The target, a phosphopantetheine-binding protein from Streptomyces (possibly just one domain of it): MTQESATEASLTHQTLEVLLRIHREVLDTEQVRGADNFFDRGGNSLLGIQVTRRIRSEFGVRVPAKAVFAAASLQDLAAVVAAARVEGARP

The starting binder, a nanobody: QVQLVESGGGLVQPGGRLRLSCAASGFTFDIALTQWYRQSPGTERELVAAITSSGSRTDYGDSVKGRFTISRDNAKTTVYLEMNSLKPEDTATYYCSAVESLDIYWGRGTQVTVSS

Co-folded model of the target and the binder:
């Protein structure tokens, strides 16, 4: 069974799937989809900071809270996080 | 102004091949990570492949690993997706994407249809 290992982390569904889970947990709602905007689903600056901490915990990458606030959708945020994961991966 | 223009899509039989191109302009391509995404009607957009700004690292979705190859030519500011052994499940609109710092840019997409 695959553990939540950084070495097995795929750039595909996994980044968006994990971000959806993080947002559902942080925003305390199941009504979050890839096309949704963080603030439209009840996000605020404190919750955005919590999201960045979960991103670091889950993916091992540092993404500033500004990226969470600026993303038009979770799909956009997922692309930014995926880029950070690729840039930070060791050869 | 930022532009990402995909081309090379089309109709192909199962087992066939296609090469997608994405011509980029209006941003600093040399420092941007580039990606290919795809989306079928009724589904979430999924990441297919990514390549670092220098081309030194690539990554792929599990469903396309071994069949698709992403590459880039920084002199031409173009990113490519070579698609081999195409399956009906690969049918989707394919989008080019670039991440420059915190900014993400999207192309309009090119349709790939794999059908008998």
């Amino acid at each position: 069974m695959t553990q939540e290992s950084a070495t097995e982390a795929s750039l595909t569904h996994q980044t968006l799937e994990v971000l959806l889970r993080i947002h559902r947990e942080v925003l305390d709602t199941e009504q979050v989809r890839g096309a949704d905007n963080f603030f439209d689903r009840g996000g605020n600056s404190l919750l955005g900071i919590q999201v960045t901490r979960r991103i670091r915990s889950e993916f091992g990458v540092r993404v500033p809270a500004k990226a969470v606030f600026a993303a038009a959708s979770l799909q956009d945020l997922a692309a930014v996080v995926a880029a950070a994961r690729v840039e930070g991966a060791r050869p | 102004q930022v532009q990402l223009v995909e081309s090379g899509g089309g109709l192909v039989q199962p087992g066939g091949r296609l090469r997608l191109s994405c011509a980029a302009s209006g941003f600093t391509f040399d420092i941007a990570l580039t990606q290919w995404y795809r989306q079928s009607p009724g589904t979430e957009r999924e990441l297919v492949a990514a390549i670092t700004s220098s081309g030194s690292r690539t990554d792929y979705g599990d469903s396309v690993k071994g069949r698709f190859t992403i590459s880039r030519d920084n002199a031409k500011t173009t990113v490519y997706l070579e698609m081999n052994s195409l399956k009906p499940e690969d049918t989707a609109t394919y989008y080019c994407s670039a991440v420059e710092s915190l900014d993400i840019y999207w192309g309009r997409g090119t349709q790939v249809t794999v059908s008998s």

The site centers on the target's helical stretch from Q75 to E87, where alanines and valines lie among a few polar side chains. It also takes in helical L11, T12 and A67, and loop residues such as S10 and R62 to P64. Residues are numbered sequentially along each chain, without an antibody numbering scheme.

All structures and binding effects here are computed, and none has been measured. Each mutant is compared with the baseline, the best design so far, beginning with a nanobody that has no reliably predicted pose.

## Mutant 1: I104K

I104K, in the binder's CDR3, ranks lower than the baseline. A branched hydrophobic side chain becomes long and positively charged, but neither version docks convincingly, so no contact explains the drop.

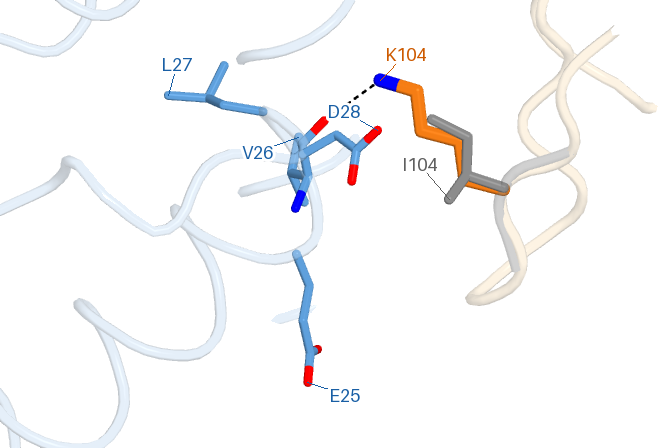
I104K near target E25 to D28, with the old binder laid onto the new pose; close-ups show the old side chain in gray, the new one in orange and target residues in blue. These views use one predicted model apiece and draw its polar contacts as dashes; the text follows the consensus of the predictions, so the two can differ.

## Mutant 2: R57I

The CDR2 mutation R57I is inferior by the score. Isoleucine gives up arginine's charge and reach, and the binder's position on the target stays uncertain.

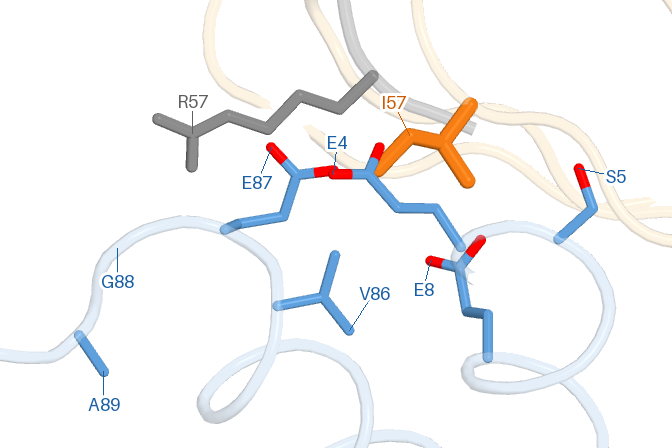
R57I with target E4, S5, E8 and V86 to A89.

## Mutant 3: D59V

D59V, also in CDR2, ranks lower. Valine cannot make the side-chain hydrogen bonds that aspartate can, though without a dependable pose we cannot identify a lost partner.

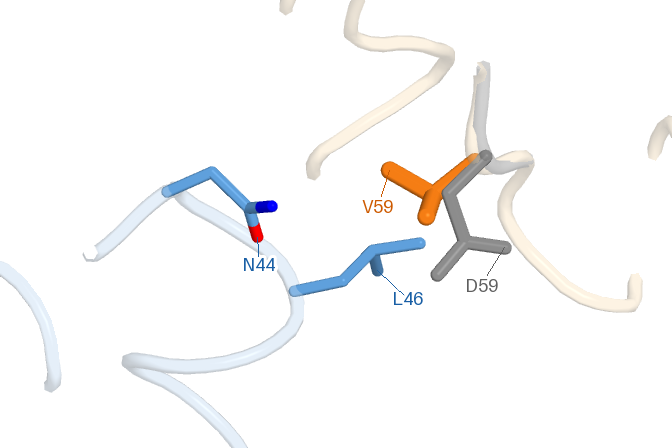
D59V near target N44 and L46, with the old binder laid onto the new pose.

## Mutant 4: L102D

With L102D in CDR3, the design ranks lower. Aspartate is costly to bury where leucine might pack, but that is only a possibility while the pose remains unresolved.

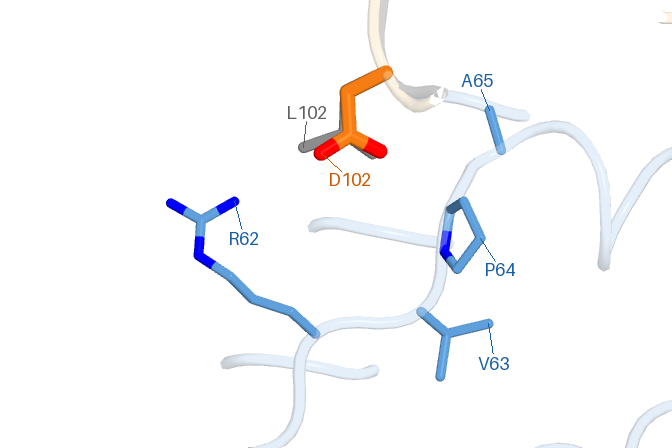
L102D near target R62 to A65, with the old binder laid onto the new pose.

## Mutant 5: L33M, S53Y, L102F

Combining L33M in CDR1, S53Y in CDR2 and L102F in CDR3 gives a mutant inferior by the score. A flexible methionine and two aromatic rings yield no settled interface, and their separate effects are unknown.

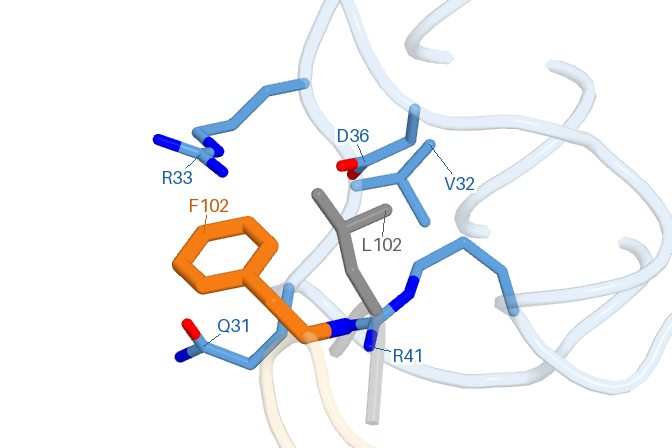
L102F near target Q31 to R33, D36 and R41, with the old binder laid onto the new pose.

## Mutant 6: V99Y

V99Y ranks lower. This CDR3 mutation replaces a compact side chain with a large ring, and again there are no trustworthy contacts to interpret.

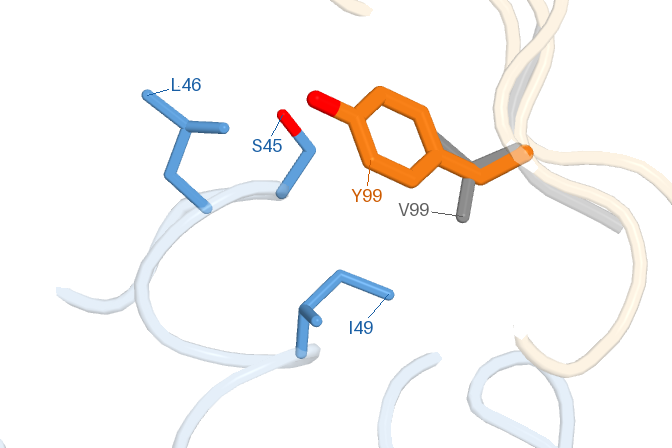
V99Y near target S45, L46 and I49, with the old binder laid onto the new pose.

## Mutant 7: L33R, T52A

The pair L33R and T52A is inferior by the score. CDR1 gains a positive charge and CDR2 loses a hydroxyl and a methyl group. Docking is still uncertain, and either mutation could be responsible.

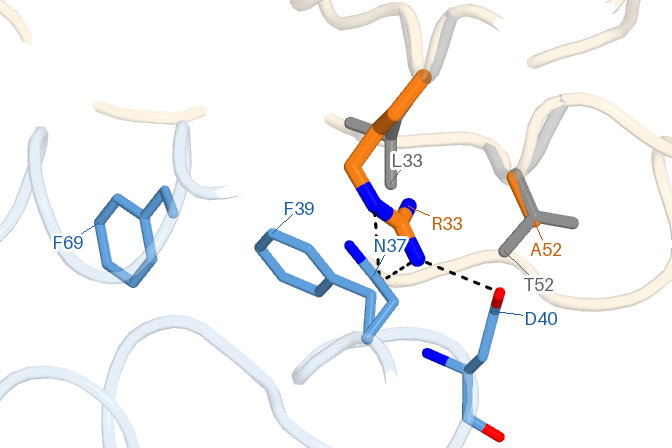
L33R and T52A near target N37, F39, D40 and F69, with the old binder laid onto the new pose.

## Mutant 8: T28D, T52S

T28D in CDR1 together with T52S in CDR2 ranks higher, and both mutations enter the baseline. The binder now has a credible pose against the target's long helical stretch. Yet its D28 has no consistent target contact, and its S52 only grazes target V86 and E87.

The benefit may be indirect. Serine keeps threonine's hydroxyl but drops the methyl, which could let CDR2 settle against the helix. Since the mutations arrive together, neither can take the credit.

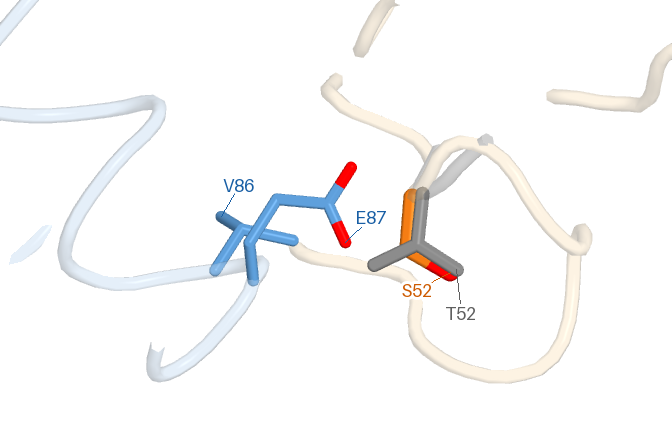
T52S with target V86 and E87.

## Mutant 9: L33Y, S52T, L102Y

L33Y, S52T and L102Y together rank far lower, and the pose is no longer reliable. In the baseline, binder L33 rests on target A83, V86 and E87, S52 brushes V86 and E87, and L102 lies against P64, K66 and A67. All these side chains grow at once, so crowding is plausible, but this mutant alone cannot tell us where.

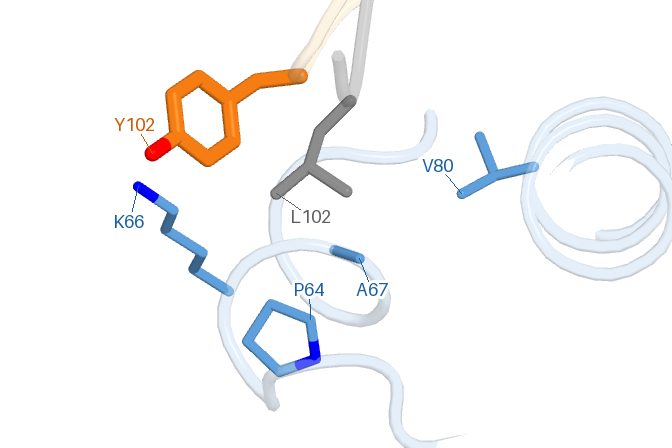
L102Y with target P64, K66, A67 and V80, the mutant laid onto the baseline's pose.

## Mutant 10: D59N

D59N is inferior by the score. Binder D59 packs against target T12 and hydrogen-bonds to it, whereas the asparagine version has no secure pose. Asparagine is nearly the same size, but it is neutral and replaces an accepting oxygen with a donating amide nitrogen. This suggests that the carboxylate itself matters, consistent with the earlier result for valine.

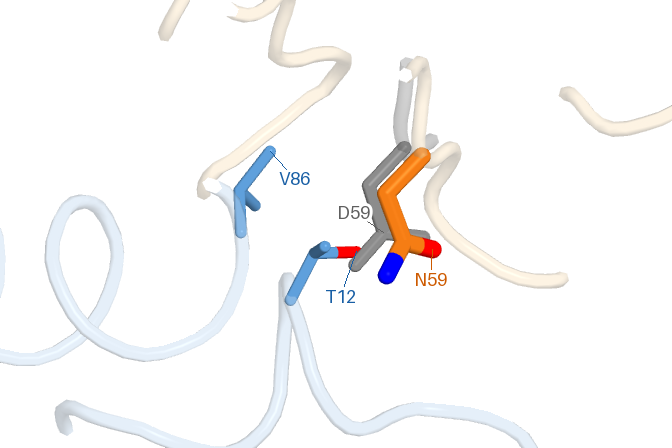
D59N with target T12 and V86.

## Mutant 11: R57G

R57G ranks far lower. Binder R57 lies against target V86, a reminder that arginine's hydrocarbon stem can cover a hydrophobic residue. Glycine removes that stem and loosens the backbone, and either effect could explain why the pose dissolves. Isoleucine also ranked lower here, so hydrophobicity alone seems insufficient.

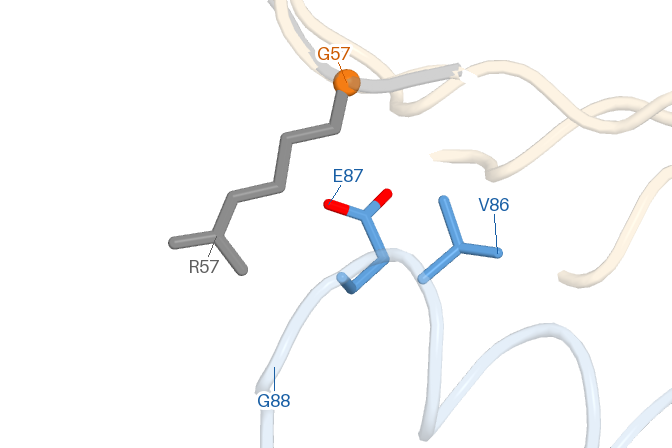
R57G with target V86, E87 and G88, the mutant laid onto the baseline's pose.

## Mutant 12: A50V, V99I

With A50V in CDR2 and V99I in CDR3, the mutant is far inferior by the score. Before the change, binder A50 just reaches target V86 and V99 sits on A83; afterward, placement is uncertain. Both mutations add bulk facing the helix, where there may be little spare room, though we cannot separate their effects.

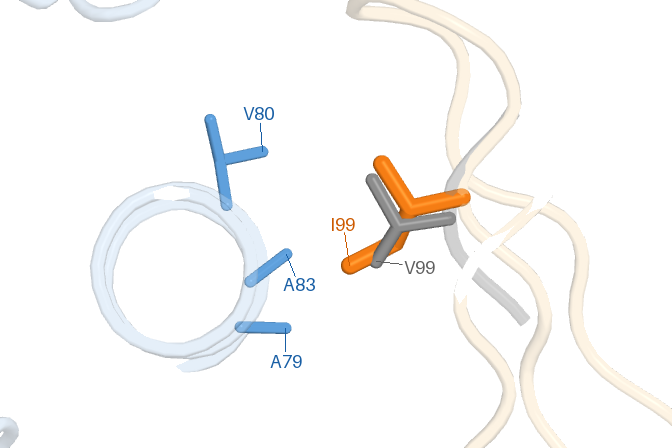
V99I with target A79, V80 and A83.

## Mutant 13: I104T

I104T ranks far lower, with no dependable pose. Binder I104 packs against target D76 and A79. Threonine keeps the branching but is shorter and more polar, so it probably covers this patch less well. Lysine's earlier result also fits a preference for a nonpolar side chain.

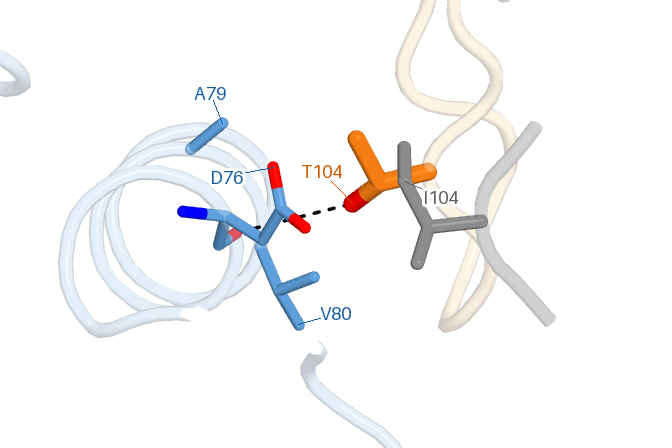
I104T with target D76, A79 and V80.

## Mutant 14: L102Y

L102Y on its own ranks far higher and joins the baseline. Binder L102 lay against target P64, K66 and A67. Y102 instead packs against V63, P64 and V80 and hydrogen-bonds to the backbone of R62. Tyrosine seems well suited here, offering a broad ring for nonpolar residues and a hydroxyl for exposed backbone.

The pose also shifts. The backbone of binder R45 gains a hydrogen bond to target Q75, while binder D59 gains packing on S10 and a hydrogen bond to the L11 backbone. Binder Q35 and E44 lose their hydrogen bonds to the backbones of target A79 and G34, respectively, and I104 leaves A79. The gain may therefore reflect the whole reseating. The same mutation was in mutant 9, which shows how a poor combination can hide a useful change.

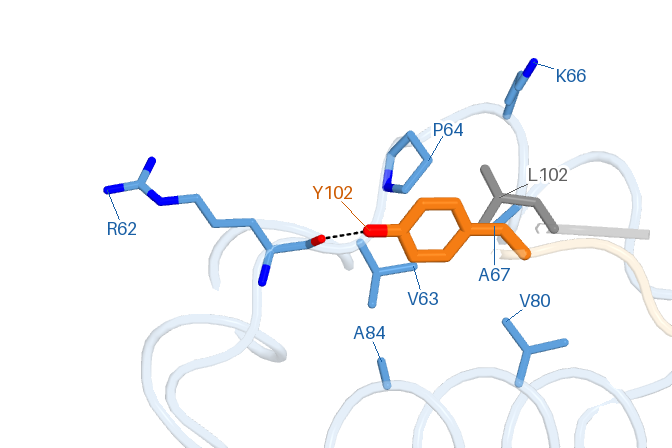
L102Y with target R62 to P64, K66, A67, V80 and A84.

## Mutant 15: L33Y, S54D, D103T

L33Y, S54D in CDR2 and D103T in CDR3 are together superior by the score, and all are carried forward. Binder L33 covered target A83 and V86 in the shifted pose, and the larger Y33 extends to E87. Binder D59 also gains a hydrogen bond to target T12. Binder positions 54 and 103 make no lasting target contact before or after.

The ring's wider coverage is a plausible explanation, but it is not isolated. With both tyrosines of mutant 9 now accommodated, suspicion there falls on S52T, although the surrounding sequence differs.

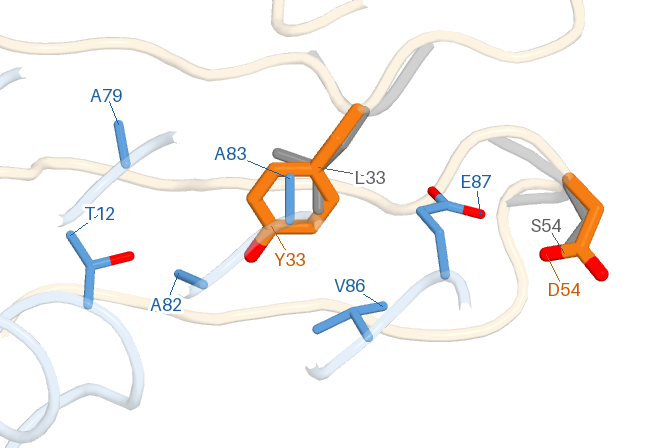
L33Y and S54D with target T12, A79, A82, A83, V86 and E87.

## Mutant 16: Y33E, S53K

Y33E with S53K ranks far lower and leaves the pose undefined. In the baseline, binder Y33 covers target A83, V86 and E87, while S53 hydrogen-bonds to E87 through both backbone and side chain. Glutamate would put a negative charge beside nonpolar residues and another acid. Lysine could in principle pair with E87, but may be too long to preserve serine's close fit. Either change could account for the drop.

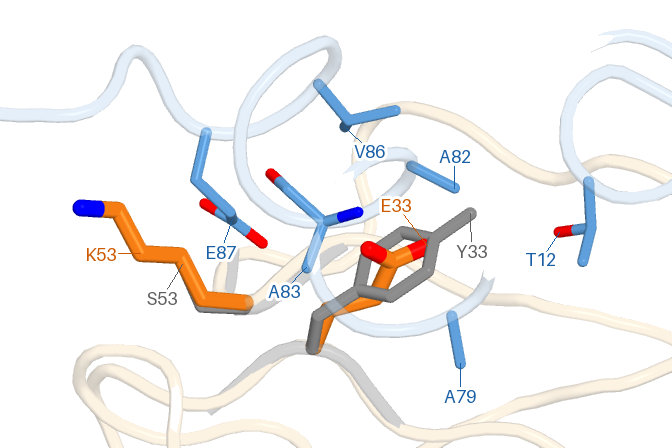
Y33E and S53K with target T12, A79, A82, A83, V86 and E87, the mutant laid onto the baseline's pose.

## Mutant 17: S52F, R57F, D59Q

The CDR2 combination S52F, R57F and D59Q is far inferior by the score, and docking becomes unreliable. Binder S52 lightly touched target V86 and E87, and R57 rested on V86, so two rigid rings may crowd that spot. Binder D59 packed against target S10 and L11 and hydrogen-bonded to the L11 and T12 backbone and the T12 side chain. Longer, neutral glutamine probably cannot reproduce that arrangement. No single cause is established.

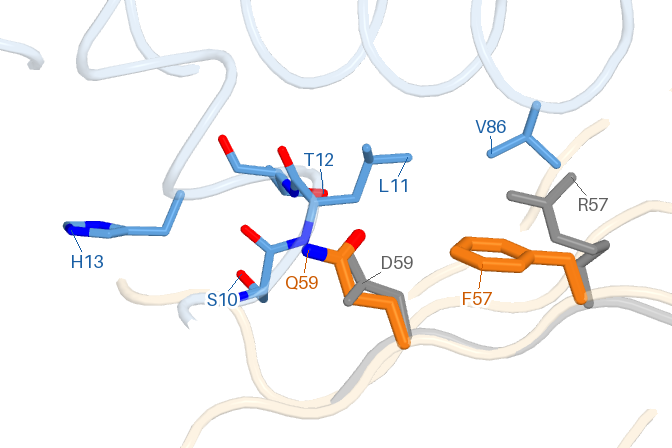
D59Q and R57F with target S10 to H13 and V86, the mutant laid onto the baseline's pose.

## What the target favors

The best design overall is mutant 15: QVQLVESGGGLVQPGGRLRLSCAASGFDFDIAYTQWYRQSPGTERELVAAISSDGSRTDYGDSVKGRFTISRDNAKTTVYLEMNSLKPEDTATYYCSAVESYTIYWGRGTQVTVSS

It carries T28D, L33Y, T52S, S54D, L102Y and D103T, ranks far higher than the start, and has a confidently predicted interface.

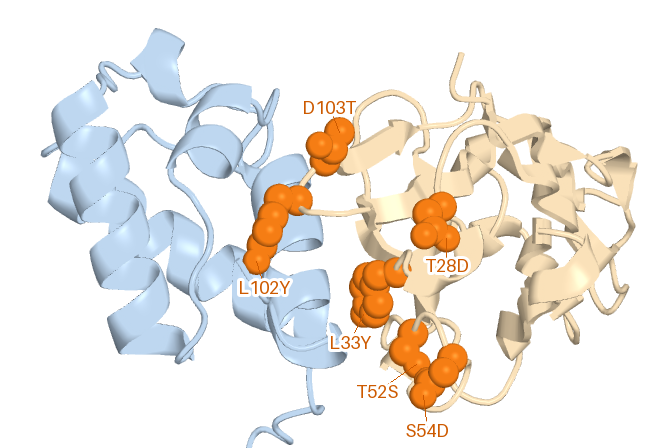
The final complex, with the target pale blue, the binder pale orange and side chains that differ from the start as orange spheres.

The predictions favor close packing along the target's helix, with hydrogen bonds around it. Binder Y33 covers target A83, V86 and E87, compact V99 fits against A79, V80 and A83, and the long R57 reaches V86. Binder I104 and W106 pack against target D76, with W106 also hydrogen-bonding to it. Like W106, binder Y37 and L47 belong to the framework, and they contact target Q75 and T12, respectively.

The clearest single gain is tyrosine at binder position 102, which packs against target V63, P64, V80 and A89 and bonds to the R62 backbone. Aspartate is favored at binder position 59, facing target S10 to T12. Serine appears to suit binder 52 and 53, the latter bonding to target E87, though neither is tested alone.

The predictions argue against neutral replacements for binder D59, shortening R57, putting polar or charged residues at 104 and placing an acid at 102. More tentatively, since most of the evidence comes from combined mutations, they favor keeping charge away from binder position 33 and extra bulk away from 50, 52, 53 and 99.